# Reading a minibinder's interface with DsbA

The target is the disulfide bond formation protein DsbA from Streptomyces, or possibly one domain of it. The site is a largely helical surface, with a neighbouring strand and loop, where charged and hydrophobic residues lie side by side.

Target sequence: MTDSSPARPVVLDVWCDLQCPDCHAALDDIRALCERYRDRLDVHLRHFPLEKNKHAYAAAQAAEEAVDQGKGWPYVEAVLARTAELAAAGEPLLLEVAAELGLDAEEFDTALIDGRHLLIVDADQAEGKAIGVTGTPTYVIDGERFDGGKSQEGLRERIEEIVDRLLA

Starting minibinder, 74 residues: VPSFFFLLLEDPSSPEALAAALERLGFAREAYRRSRGHPQESRRRAALELAEEVFEAILRLYEEAVERGEVPPQ

A model of the two together, with the target as the first chain:
Amino acid sequence: MTDSSPARPVVLDVWCDLQCPDCHAALDDIRALCERYRDRLDVHLRHFPLEKNKHAYAAAQAAEEAVDQGKGWPYVEAVLARTAELAAAGEPLLLEVAAELGLDAEEFDTALIDGRHLLIVDADQAEGKAIGVTGTPTYVIDGERFDGGKSQEGLRERIEEIVDRLLA
Amino acid sequence: VPSFFFLLLEDPSSPEALAAALERLGFAREAYRRSRGHPQESRRRAALELAEEVFEAILRLYEEAVERGEVPPQ
């Protein structure tokens, strides 16, 4: 891939809470979209920790540290596969996933304590609220917002129609 | 503490709040610097702008507390 390409990928933003089981279910649609469009679609995870989910803020910060260490999506997918354990255990689960992925455990533990990622999470949440996000997952593409928290049929097809139009 | 706004509610005029705001500003600056040309640049810019606004607000509160003799100067 070269930086000289004039075509910019279509951006799909997905506001997620990493303790939310519906965000785990959303991974199937995200994988299918990425497989279909490959480098023509760029899926951005945006953080929207819900107040009811006690460990979601910590999980969002952990995901940002995993991004810095080059394993953002593998980390997010692993945490989302274990939302019940996250709800029960909190930070120990986040560190366990980091270790399973071979991330630098001392740096990871430090990042969860020193607040280095707190403001990027807060900025994502503030933007989500400003554009009307109230639950997770919420998809935004080309200024249109879709509530995916109910696993709505046809949601992926609607997103594909928009992507196809933007790529035309 | 899950949000920076929560830190402001506890003791926003203290030297501890000022130090915390400055530290978060430093993190946001470094993250933005690393993101130049990266697709996440706009996210990191937004986080930096938030960090700057909060730091300026806390600094004003701290300076007012120093003027009132409630907190020693740094």

All structures and binding effects described here are computed, not measured. Each round mutates the working design, meaning the best variant so far, and is compared with it.

## The target's loop and the helix beside it

Round 1 makes Phe27Ile in binder helix 2, where the phenylalanine rests against the target's Asp114, Gly115 and Arg116. The variant is predicted to underperform the working design. No reliable bound arrangement emerges, but a short, branched side chain may cover this loop less well than a flat ring.

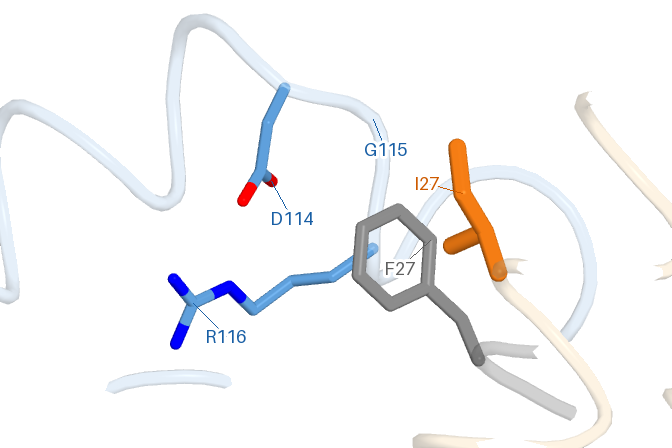
Phe27Ile beside target Asp114, Gly115 and Arg116, with the old side chain gray, the new one orange and target residues blue. Only one of the repeated predictions is pictured each time, with dashes for its possible hydrogen bonds; only those that persist from model to model count as bonds in the text.

Round 2 replaces the same loop-facing ring through Phe27Met. Under this mutation, predicted affinity goes down. The binder's placement is uncertain, though the result suggests that a flexible hydrophobic chain cannot stand in for the ring either.

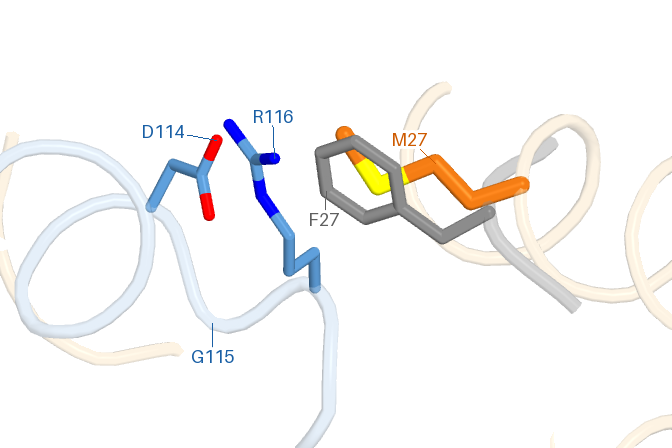
Phe27Met beside target Asp114, Gly115 and Arg116.

Round 3 makes Ala47Leu in binder helix 3, where alanine's methyl group meets target Ile120. Versus the working design, the variant is expected to bind worse. Its contacts cannot be trusted, but leucine may be too large for the space between the helices.

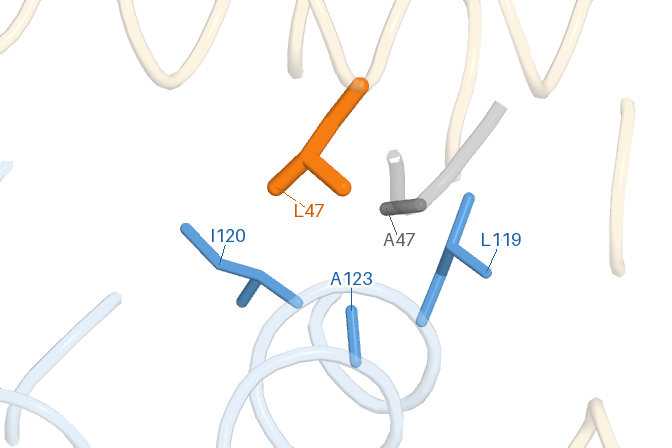
Ala47Leu near target Leu119, Ile120 and Ala123.

## The charged patch, strand and loop

Round 4 makes Arg43Tyr in binder helix 3. The arginine forms salt bridges with target Glu64 and Asp124, and lies against Ile120 and the similarly charged Arg46. The predicted change in binding is a decrease. The variant has no dependable docking position, plausibly because neutral tyrosine cannot replace the charge pairing.

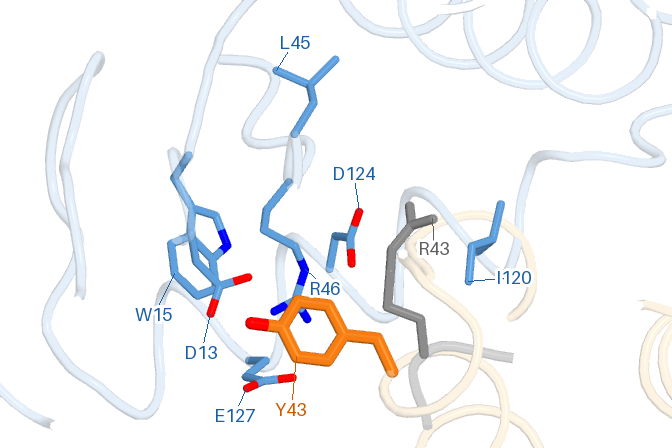
Arg43Tyr, overlaid on the working design's pose, near target Arg46, Ile120 and Asp124.

Round 5 combines Phe4Tyr/Pro39Asn/Arg43His. Phe4, in binder helix 1, touches target Leu118 and Leu119 and makes a backbone hydrogen bond to Asp122. The binder's loop residue Pro39 grazes target Asp42 and His44, while its Arg43 pairs with the acidic residues just described. With these mutations, the binder is expected to hold the target less strongly. The complex is poorly defined, and the loss cannot be assigned to any one mutation.

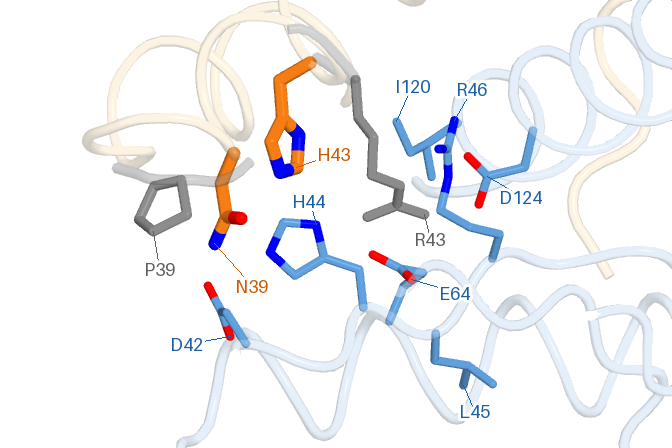
Arg43His and Pro39Asn, overlaid on the working design's pose, near target Asp42, His44, Glu64 and Asp124.

Round 6 applies Arg43His alone, replacing the partner of target Glu64 and Asp124. This weakens predicted binding. The geometry is uncertain, but histidine is shorter than arginine and usually neutral, so it probably lacks both the reach and the charge. This mutation could therefore account for round 5, although the effects of its companions remain unknown.

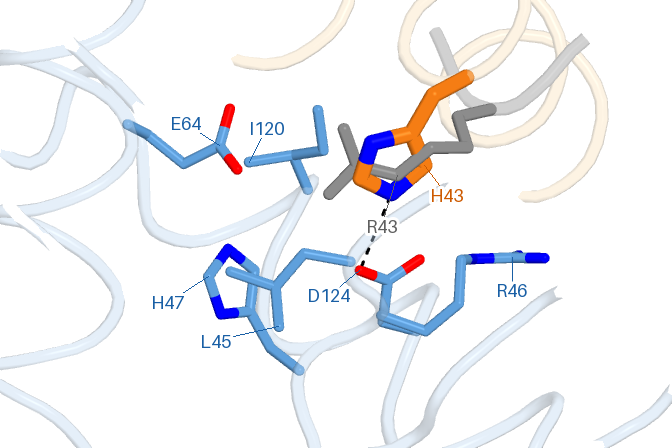
Arg43His among target Arg46, Glu64, Ile120 and Asp124.

Round 7 makes Phe27Tyr, adding a hydroxyl to the ring that covers target Asp114, Gly115 and Arg116. The variant is predicted to fall short of the working design. No convincing complex shows why; the hydroxyl may lack room or a hydrogen-bond partner.

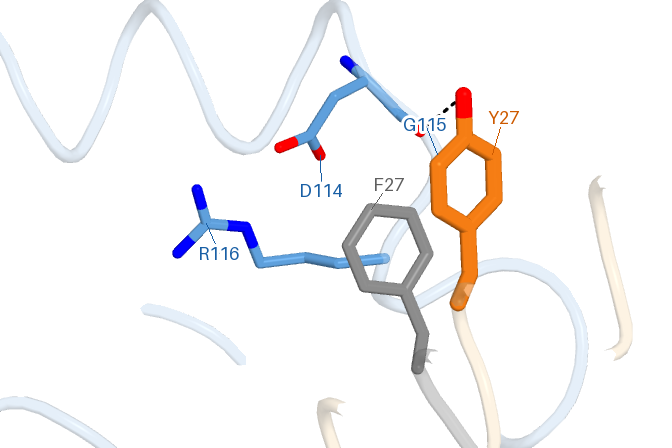
Phe27Tyr beside target Asp114, Gly115 and Arg116.

Round 8 combines Glu23Asp/Pro39Arg/Ala47Leu. On the binder, Glu23 in helix 2 brushes target Asp114, Pro39 skims target Asp42 and His44, and Ala47 sits against target Ile120. Under these mutations, computed affinity drops. The bound arrangement is unresolved. Ala47Leu was unfavorable alone and may contribute, but the other mutations are not isolated.

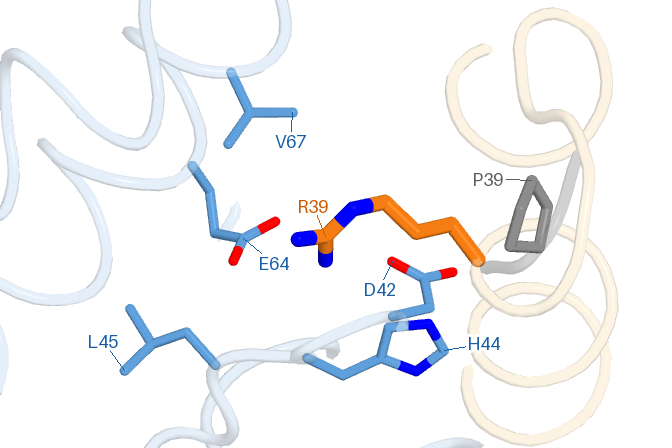
Pro39Arg, overlaid on the working design's pose, near target Asp42, His44 and Glu64.

## Around the target's Leu119 and Asp122

Round 9 makes Leu50Glu in binder helix 3, where leucine nestles against target Leu119, Asp122 and Ala123. Compared with the working design, still the starting sequence, the variant is predicted to bind worse. It cannot be placed reliably. Glutamate probably sacrifices hydrophobic contact while bringing a negative charge close to Asp122.

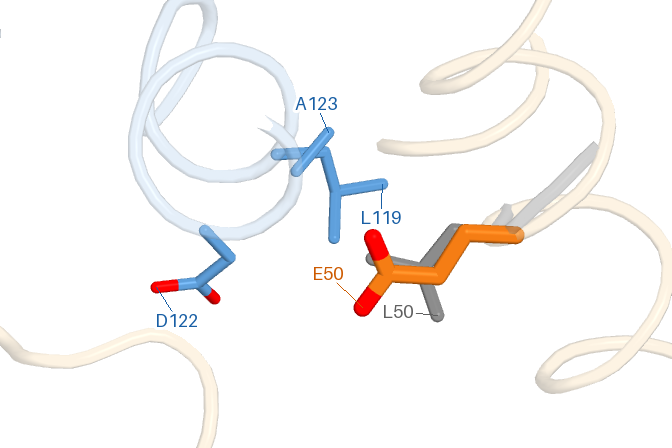
Leu50Glu, overlaid on the working design's pose, near target Leu119, Asp122 and Ala123.

Round 10 makes Phe4Asn, replacing the ring that lies on target Leu118 and Leu119. The predicted change in binding is a large increase, and this variant becomes the working design. Asn4 keeps the backbone hydrogen bond to target Asp122, adds side-chain hydrogen bonding to it, and rests against target Tyr57. Elsewhere, binder Ser3 gains a hydrogen bond to Asp122, and binder Arg44 now meets target Ile120. A small amide likely suits this spot because it can donate a hydrogen bond to the carboxylate, which a phenyl ring cannot.

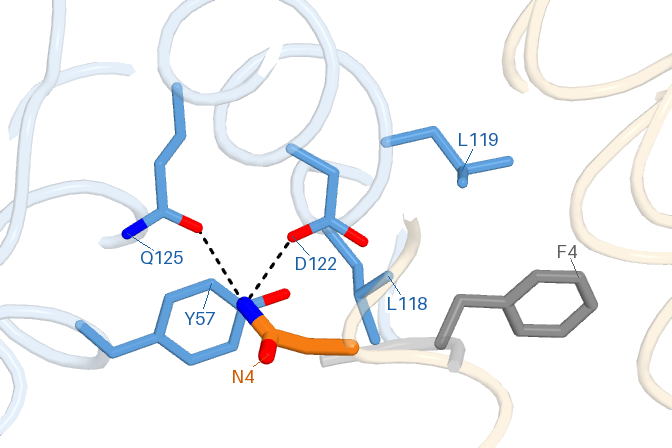
Phe4Asn among target Tyr57, Leu118, Leu119 and Asp122.

Round 11 makes Asn4Leu, exchanging the amide that engages target Tyr57 and Asp122 for a hydrocarbon of similar size. So mutated, the binder is expected to bind less strongly. Leu4 touches target Leu119 but loses the Tyr57 contact and the hydrogen bonding to Asp122. Binder Arg34 and Arg44 gain salt bridges to target Asp68, apparently without compensating. The comparison suggests that asparagine's polarity matters, beyond its being smaller than phenylalanine.

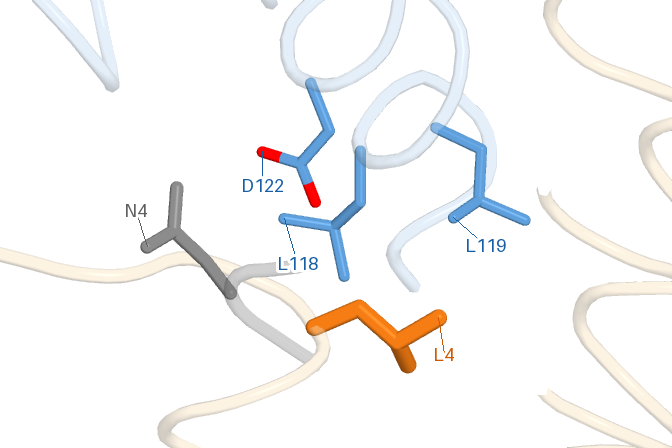
Asn4Leu near target Leu118, Leu119 and Asp122, with the earlier binder overlaid on the new pose.

Round 12 makes Leu50Glu with Asn4 now present, again replacing the leucine against target Leu119, Asp122 and Ala123. This greatly weakens predicted binding. No trustworthy placement results, and the likely cause remains a carboxylate in a partly hydrophobic spot beside another acid.

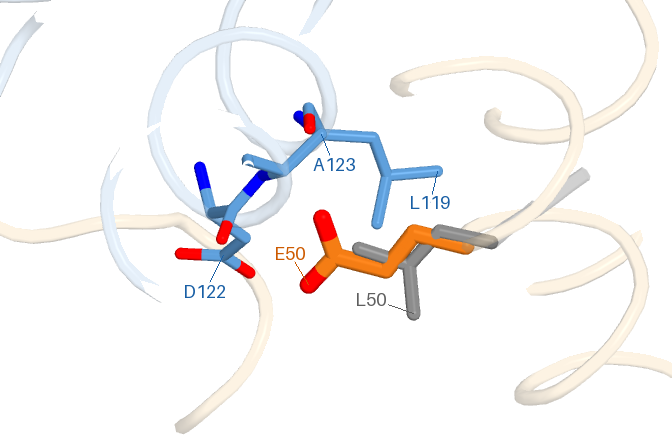
Leu50Glu, overlaid on the working design's pose, beside target Leu119, Asp122 and Ala123.

## Along binder helices 2 and 3

Round 13 makes Arg44His in binder helix 3, where arginine forms a salt bridge with target Glu64 and touches Ile120. The variant is predicted to outperform the working design and is carried forward. Binder His44 keeps the Ile120 contact and loses the salt bridge, so the contacts do not explain the gain. Note the contrast with round 6: the same substitution at neighbouring positions can have opposite effects.

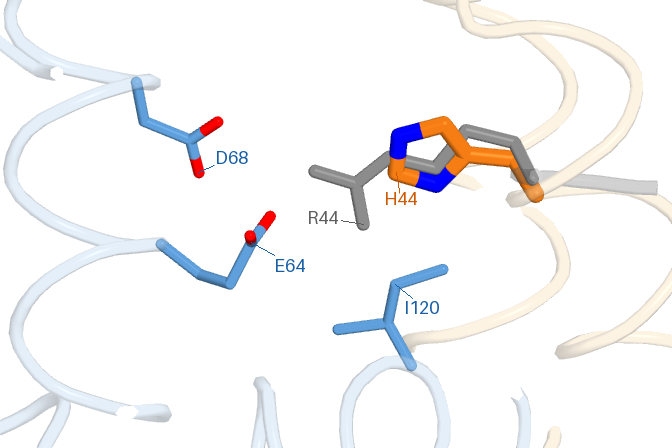
Arg44His near target Glu64, Asp68 and Ile120.

Round 14 makes Arg43Phe, at the residue that lies on target Arg46 and Ile120 and pairs with Glu64 and Asp124. Under this mutation, predicted affinity falls sharply. The new contacts are uncertain, but as with tyrosine and histidine, a ring seems unable to replace a long, positively charged side chain.

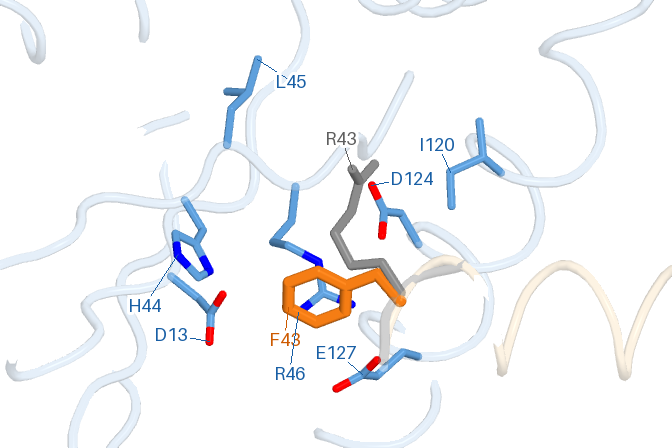
Arg43Phe, overlaid on the working design's pose, near target Arg46, Ile120 and Asp124.

Round 15 combines Phe27Arg/Gln40Leu/Arg43Leu. Binder Phe27 covers the target's Asp114 to Arg116 stretch, Gln40 in helix 3 lightly touches target His44, and Arg43 bridges target Glu64 and Asp124. Versus the working design, the variant is predicted to bind far worse. It has no well-defined position on the target. Losing the ring and the salt bridges together is a plausible cause, though each mutation's share is unknown.

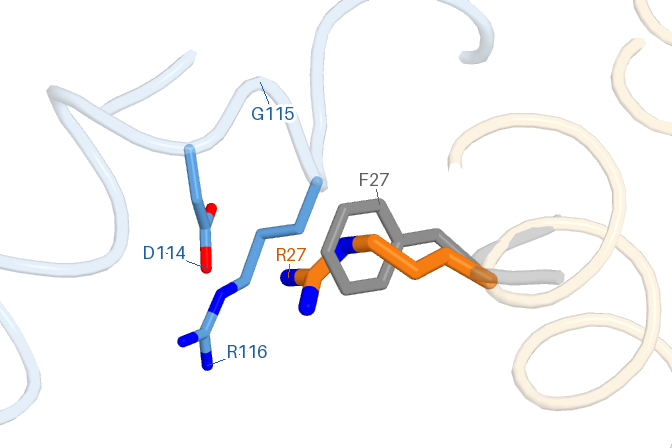
Phe27Arg, overlaid on the working design's pose, beside target Asp114, Gly115 and Arg116.

Round 16 combines Leu22Arg/Arg24Gln/Ser42Arg. Binder Leu22 in helix 2 and Ser42 in helix 3 make no consistent target contact. Arg24, in helix 2, leans on target Leu119 and hydrogen-bonds to the backbone of Asp114. The predicted change in binding is an increase, and all three mutations are kept.

Gln24 gives up the Leu119 contact but hydrogen-bonds to the target backbone at Asp114 and Gly115. Binder Arg42 forms a salt bridge with target Glu127, despite approaching the target's positive Arg46. Binder Arg22 finds no lasting partner, while Asn4 now also presses against target Asp122. The added polar contacts may explain the gain, but no single mutation can take the credit.

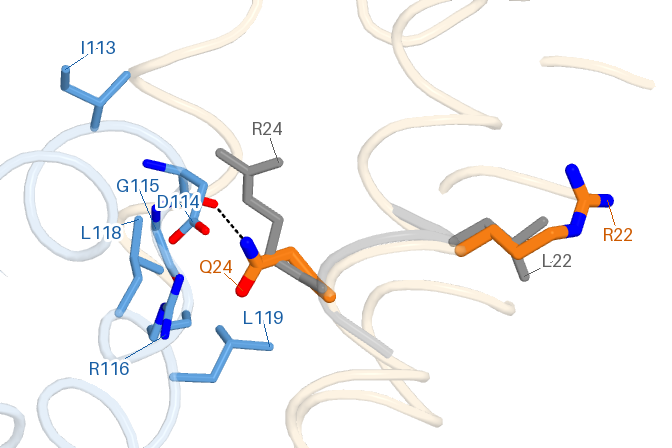
Arg24Gln and Leu22Arg, shown with target Asp114, Gly115 and Leu119.

## The interface as a whole

The best design carries Phe4Asn/Leu22Arg/Arg24Gln/Ser42Arg/Arg44His. It is predicted to bind far better than the start, and its interface is modelled with confidence.

Final sequence: VPSNFFLLLEDPSSPEALAAAREQLGFAREAYRRSRGHPQERRHRAALELAEEVFEAILRLYEEAVERGEVPPQ

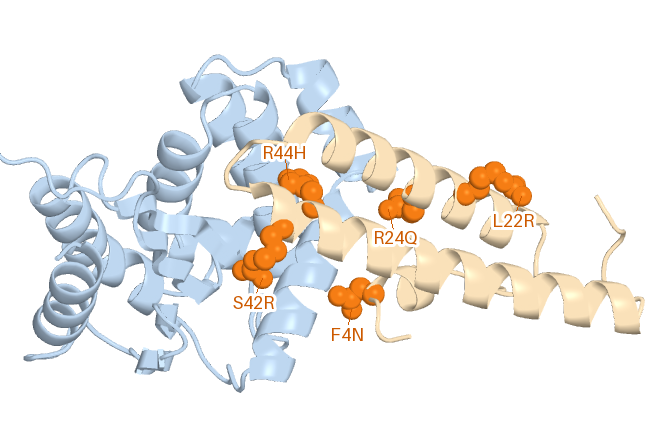
The final complex, with the target pale blue, the binder pale orange and side chains that differ from the start as orange spheres.

The predictions favor closely fitted hydrophobic contacts: binder Phe27 over the target loop, a small Ala47 against target Ile120, and Leu50 against target Leu119 and Ala123. They also favor a small hydrogen-bonding side chain at binder position 4, joining Ser3 at target Asp122, and a long, positive Arg43 reaching target Glu64 and Asp124. At binder position 44, histidine is preferred to arginine.

Binder Gln24 at the target loop and Arg42 near target Glu127 are supported only as a group with Arg22. Binder Arg34 pairs with target Asp68, but its contribution is untested.

On the binder, the predictions argue against phenylalanine or leucine at position 4, even conservative replacements for Phe27, neutral rings at 43, leucine's extra bulk at 47, and a negative charge at 50.